Researcher: The target is a response regulatory domain-containing protein from unclassified Candidatus Aminicenantes: MWPRTTFQPEKQVASSLSGKGWKILVVEDEAIIAMDIQSILNKIGFAQAEVVHTGEESIQKVASGRPHLVLMDIKLKGKLDGIQAAQEIFHQYNVPVIYITAFGDEGTLKRANGTARYGFITKPFEETDLQSTIQNALHKAYI

The starting nanobody, numbered sequentially along its chain, is: QVQLQESGGGLVQAGGSLRLSCAASGNTSRIRVMGWYRQAPGKEREFVAAINLVGIPNYADSVKGRFTISRDNAKNTVYLQMNSLKPEDTAVYYCASRFESYWGQGTQVTVSS

This is the structural model for those sequences.
């Protein structure tokens, strides 16, 4: 019903995708950044995203929570960085991952290779950057 | 283009209380979450508390039940009420918004035993 009857340019696709049943997991070890992401997601129509703080936790939460999309900070504390965690998540569960990167992380992004196909967001980010990247990723993965 | 100014630090005995304030000025329209980090000498900065625009807080486990964060959106100000202070709470307390973008100058809190 939603996509077939209301598909329009990007803005209206966003409305038809807005938060209804989409589960987003945020992987970010800095609490203020994670809360900022959650605030943006709520404003653009997504339900309160779950947050975990390590790559290891992200794999566990994907297995149990079955999110449709993961927002993954590349630099994480712990044994796994965000690229390693994302590769495992995609390999085992086929869940799309959007990377959150610091400015100038080009060399690190090369390691992401095929798992970066759903995009990345450079910190500091704006509401529109997050919205458009998520909408494109969901469209690519599920539509 | 955002300035964060902390105040309210000082010396207090263990078991005592302090209230910190952080006022934001400048282009505050991009500020959704405000909060506090602290850094003791020789240690990494650690998260203390943050609060979003609608007043939902988040606390580090080490301060939960003792500290209360609140905000006054009309004044673009957040407050940290610190009760039952312990010597391990001794640190410079920094106001922050969007960790990578906006930090205050810090205010010293010293808890004597």

Where does it sit?

Modeller: On the target's helical stretch from A31 to K43, plus loop residues E30 and K123 to E126. The site mixes nonpolar side chains, such as I32, I33, M35 and I40, with charged ones. All three CDRs make contact, as do the binder's framework residues Y37 and F47. Every structure and effect on binding here is a computer prediction, with no laboratory measurement behind it.

Researcher: Take I56T with P57T, in CDR2. The binder's I56 grazes the target's M35, and P57 has no steady contact.

Modeller: The design ranks higher than the start and becomes the running best. Both threonines only brush M35. Elsewhere, binder N52 gains a hydrogen bond to target S39, and packing on target I32 passes from the binder's F47 to V33, while its R32 stops packing on S39. The loop may settle differently, but neither swap can be credited alone.

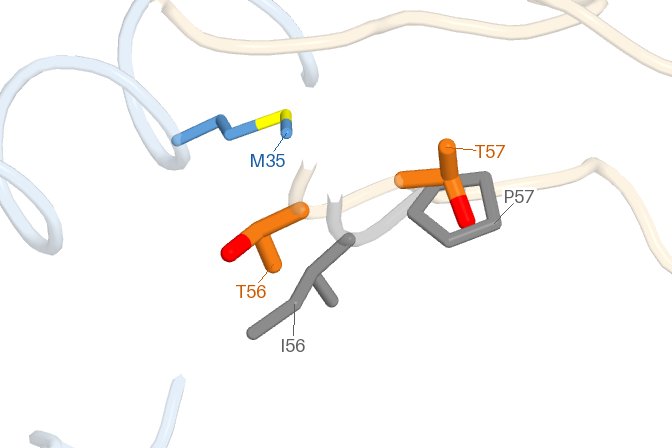
I56T and P57T near the target's M35, with old side chains gray, new ones orange and target residues blue. Here and below, any dashes link polar atoms that lie close in one sampled model; the text goes by what most predictions agree on, which may be fewer bonds.

Researcher: What about I51D? This CDR2 isoleucine also just skims the target's M35.

Modeller: It underperforms the running best in silico. The aspartate still skims M35, but the neighbouring N52 loses its hydrogen bond to target S39. Position 51 usually faces a nanobody's core, so a charge there probably unsettles the loop.

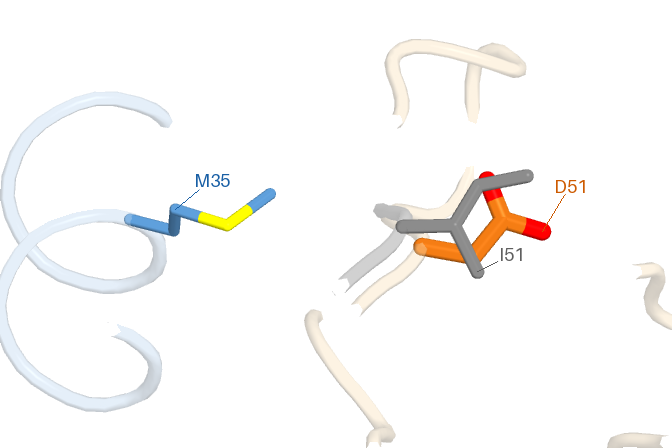
I51D beside the target's M35.

Researcher: Next, N52R with S97D. The binder's N52 holds that hydrogen bond, and S97, in CDR3, lightly touches target I32.

Modeller: The predicted effect is strongly negative, and no reliable pose emerges. Arginine may be too long to replace asparagine, or aspartate may be unwelcome near a nonpolar side chain. The pair doesn't separate these possibilities.

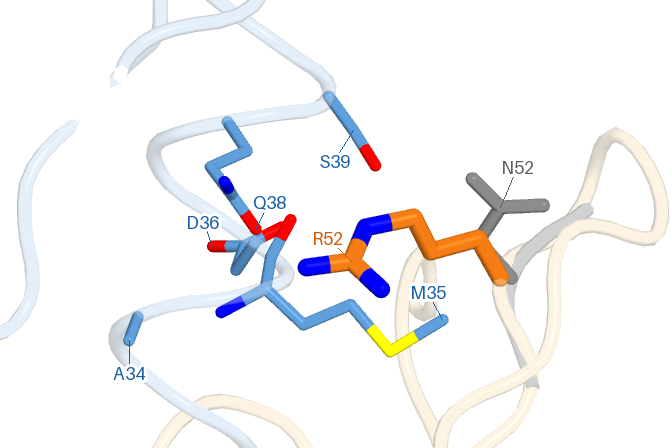
N52R laid onto the earlier design's pose, near target M35, D36, Q38 and S39.

Researcher: And N58G, where the CDR2 asparagine rests against the target's M35?

Modeller: That is predicted to strengthen binding, so it joins the running best. Glycine hardly reaches M35, but binder R32 gains a salt bridge to target E126 and a hydrogen bond to the F125 backbone. Binder Y37 also hydrogen-bonds to the backbone of target I32. Removing a side chain may let the nanobody seat more comfortably.

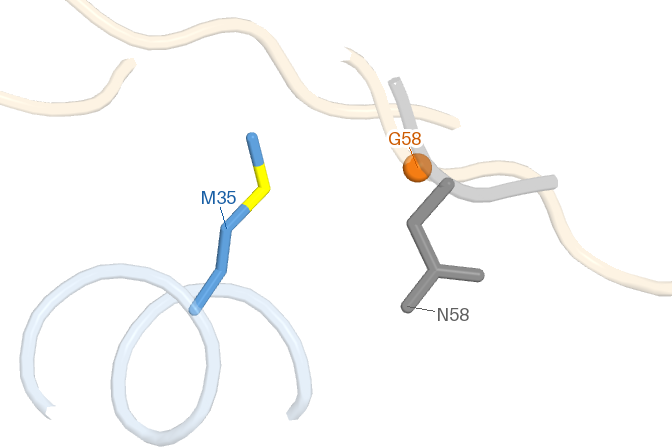
N58G next to the target's M35.

Researcher: In CDR1, the binder's V33 lies against target I32, M35 and D36. How does V33E fare?

Modeller: It ranks far lower, with no trustworthy placement of the binder. Glutamate is longer than valine and would bring a negative charge beside D36, so crowding and repulsion are both plausible.

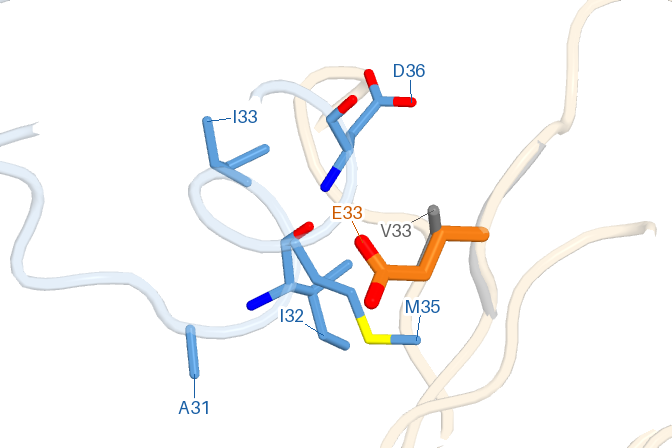
V33E laid onto the earlier design's pose, near target I32, M35 and D36.

Researcher: Consider S97G with E100D, in CDR3. S97 brushes target I32. E100 packs against target I33 and K123, forming a salt bridge with the lysine while lying near the like-charged E28.

Modeller: Together they are predicted to destabilize the complex greatly. Neither new residue keeps a steady contact, although binder F99 picks up target F125. Aspartate may be too short to reach, and glycine may loosen the loop; either could be responsible.

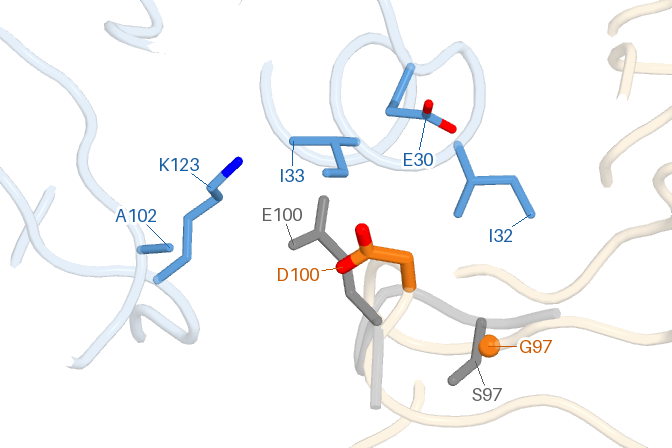
E100D and S97G, with target E30, I32, I33 and K123.

Researcher: What of R32L with V54G? The binder's R32 forms salt bridges with target D36 and E126 and hydrogen-bonds to the F125 backbone. V54, in CDR2, has no lasting contact.

Modeller: This design outperforms the running best in silico, and both swaps carry forward. The pose shifts. Leucine lies against target S39, I40 and K43, while G54 stays clear. Binder F99 gains packing on target I33 and a backbone hydrogen bond to D36, and binder A50 reaches target I32. The binder's V33 loses that isoleucine, and its Y37 loses hydrogen bonds to the backbone of target A31 and I32. Nonpolar packing may be worth more here than exposed salt bridges, though the glycine could contribute too.

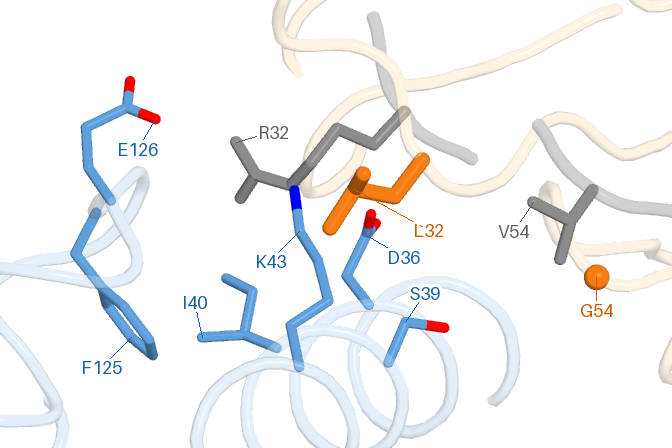
R32L and V54G, with target D36, S39, I40, K43, F125 and E126.

Researcher: Then L32H with N52L, replacing that leucine on target S39, I40 and K43, and the asparagine bonded to S39?

Modeller: The design underperforms badly in silico and finds no dependable pose. Histidine is more polar than the leucine it replaces, and leucine at 52 cannot make a side-chain hydrogen bond. Either change might explain it.

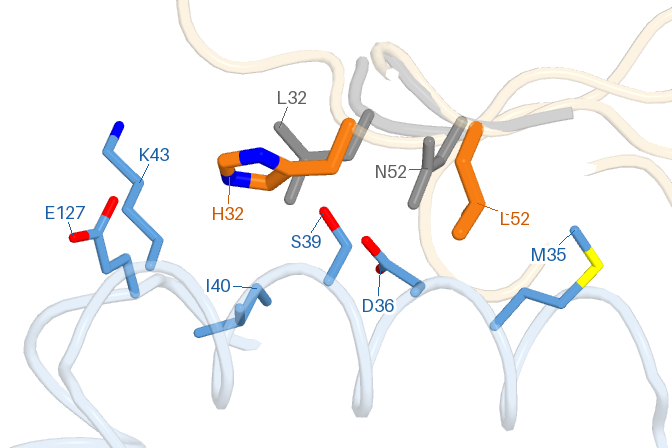
L32H and N52L, with target M35, D36, S39, I40 and K43.

Researcher: Now F99V, in CDR3. The phenylalanine nestles among target I33, D36, I37, I40, K123, P124 and F125, and its backbone hydrogen-bonds to D36.

Modeller: Binding is predicted to weaken sharply. Valine reaches only target I32 and I33. Binder L32 also loses target K43, and binder E100 moves off target E30. Valine seems too small to fill the space between the helix and the loop.

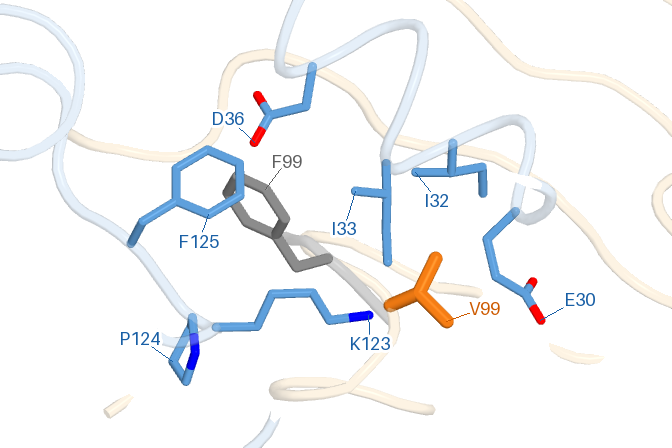
F99V, with target I32, I33, D36, K123, P124 and F125.

Researcher: The binder's R30, in CDR1, leans on target E126 and forms a salt bridge with it. What does R30Q do?

Modeller: It ranks about level, and the running best keeps arginine. Glutamine makes only glancing contact with E126. That salt bridge apparently adds little, perhaps because water competes for both charges.

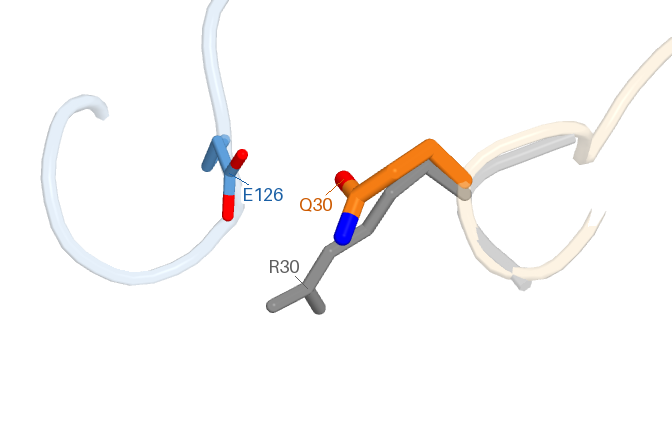
R30Q beside the target's E126.

Researcher: How about V33K with E100F? Binder V33 now rests on target M35 and D36. E100 rests on target I33 and E30, sharing the latter's negative charge.

Modeller: The pair ranks much lower, and the pose is too uncertain to read. Lysine could in principle pair with D36, but may be too long for the valine's place. The bulky phenylalanine could also be at fault.

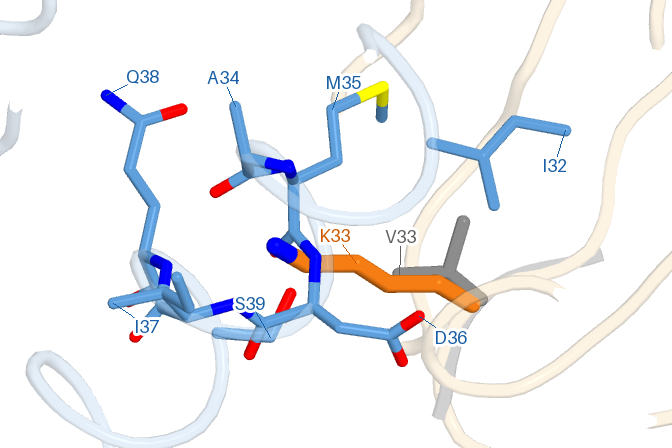
V33K laid onto the earlier design's pose, near target I32, M35, D36 and S39.

Researcher: And A50M? This CDR2 alanine sits against the target's I32 and M35.

Modeller: Its predicted effect is large and negative. Methionine keeps both contacts and adds target A31, while binder N52 gains M35. The contacts alone don't explain the drop; possibly the larger side chain strains a close fit.

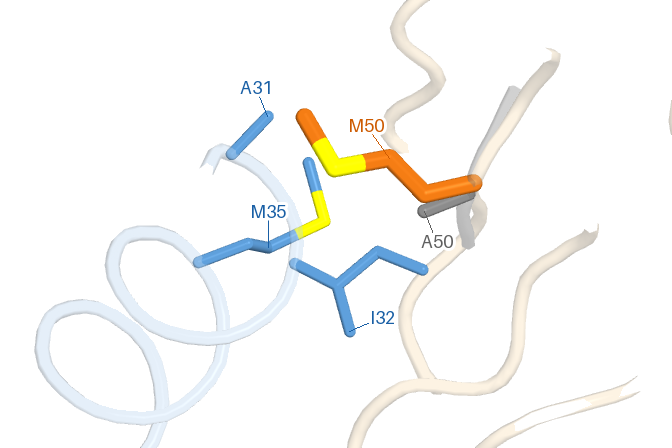
A50M against the target's A31, I32 and M35.

Researcher: What about F99Y, adding a hydroxyl to the ring lodged between the target's helix and its K123 to F125 loop?

Modeller: It is predicted to destabilize the complex severely. Tyrosine keeps only target P124 and F125. The binder's L32 loses target K43, A50 loses target I32, and R98 loses its salt bridge to target E126. The pocket probably has neither room nor a partner for the hydroxyl. Taken with valine, this suggests a close match to phenylalanine.

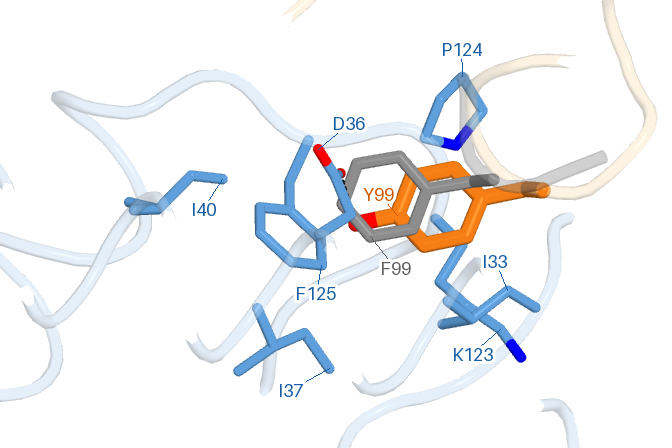
F99Y, with target I33, D36, I37, I40, K123, P124 and F125.

Researcher: Take E100L, where the binder's glutamate lies on target I33 and the like-charged E30.

Modeller: It ranks higher and becomes the running best. Leucine keeps both contacts and adds target I32. It likely relieves repulsion while covering nonpolar surface. The earlier aspartate and phenylalanine here came with other swaps, so they say less about this position.

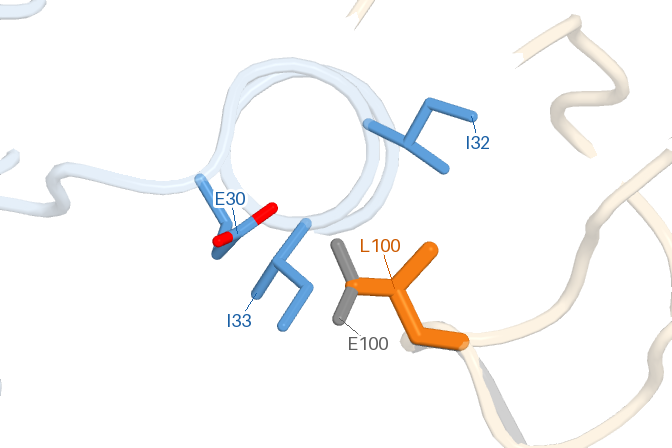
E100L against the target's E30, I32 and I33.

Researcher: And A96D, at the base of CDR3, where alanine just grazes target I32?

Modeller: The design falls far below the running best in silico. Aspartate still only grazes I32, but binder A50 loses that residue, R98 loses its salt bridge to target E126, and F99 its backbone hydrogen bond to target D36. A charge in this probably sheltered spot may displace CDR3.

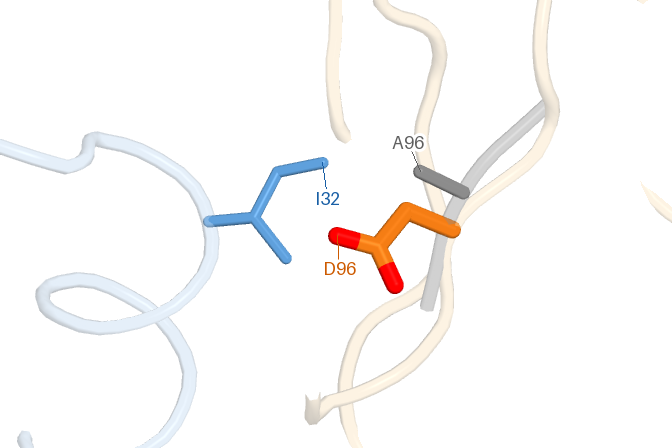
A96D near the target's I32.

Researcher: What happens with V33Y, replacing the binder's valine on target M35 and D36?

Modeller: It is predicted to weaken binding greatly, and no convincing pose is found. Acidic, basic and aromatic replacements have all appeared in much lower-ranked designs, the lysine with a second swap. All exceed valine in size, so lack of room is the simplest inference.

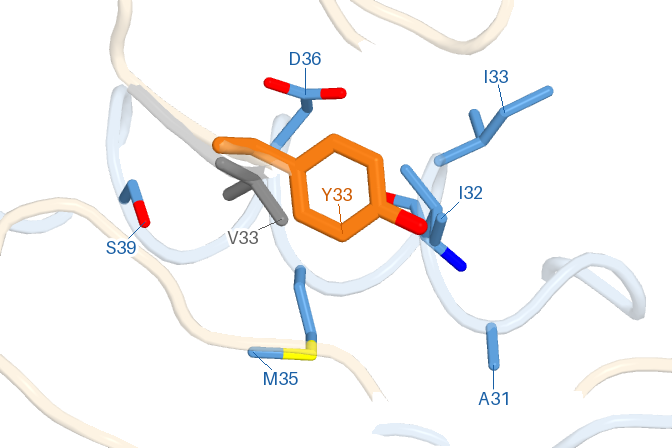
V33Y laid onto the earlier design's pose, near target I32, M35, D36 and S39.

Researcher: Which design is best overall?

Modeller: The one carrying R32L, V54G, I56T, P57T, N58G and E100L. It ranks far above the start, with a confidently predicted interface: QVQLQESGGGLVQAGGSLRLSCAASGNTSRILVMGWYRQAPGKEREFVAAINLGGTTGYADSVKGRFTISRDNAKNTVYLQMNSLKPEDTAVYYCASRFLSYWGQGTQVTVSS

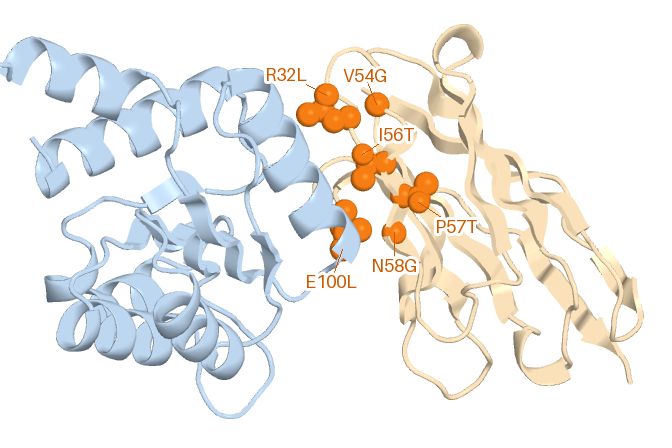
The final complex, with the target pale blue, the binder pale orange and side chains that differ from the start as orange spheres.

Researcher: So what does this target want from a binder?

Modeller: The predictions favor closely fitted nonpolar side chains. The binder's F99 is central, between the target's helix and loop, and neither valine nor tyrosine replaces it. Leucine suits binder position 100, over target E30, I32 and I33. The best design also has leucine at 32, against target S39, I40 and K43, though that swap is never isolated. Binder positions 33 and 50 favor small valine and alanine against target M35, and 58 favors glycine over asparagine.

Around these, the binder retains F47 on target A31 and I32, hydrogen bonds from Y37 to target E30 and N52 to target S39, and a salt bridge from R98 to target E126. Its R30 salt bridge seems dispensable.

The predictions argue against extra bulk at binder positions 33 and 50, an acidic side chain facing target E30, and aspartate at 51 or 96, where even a residue that scarcely meets the target appears to support those that do.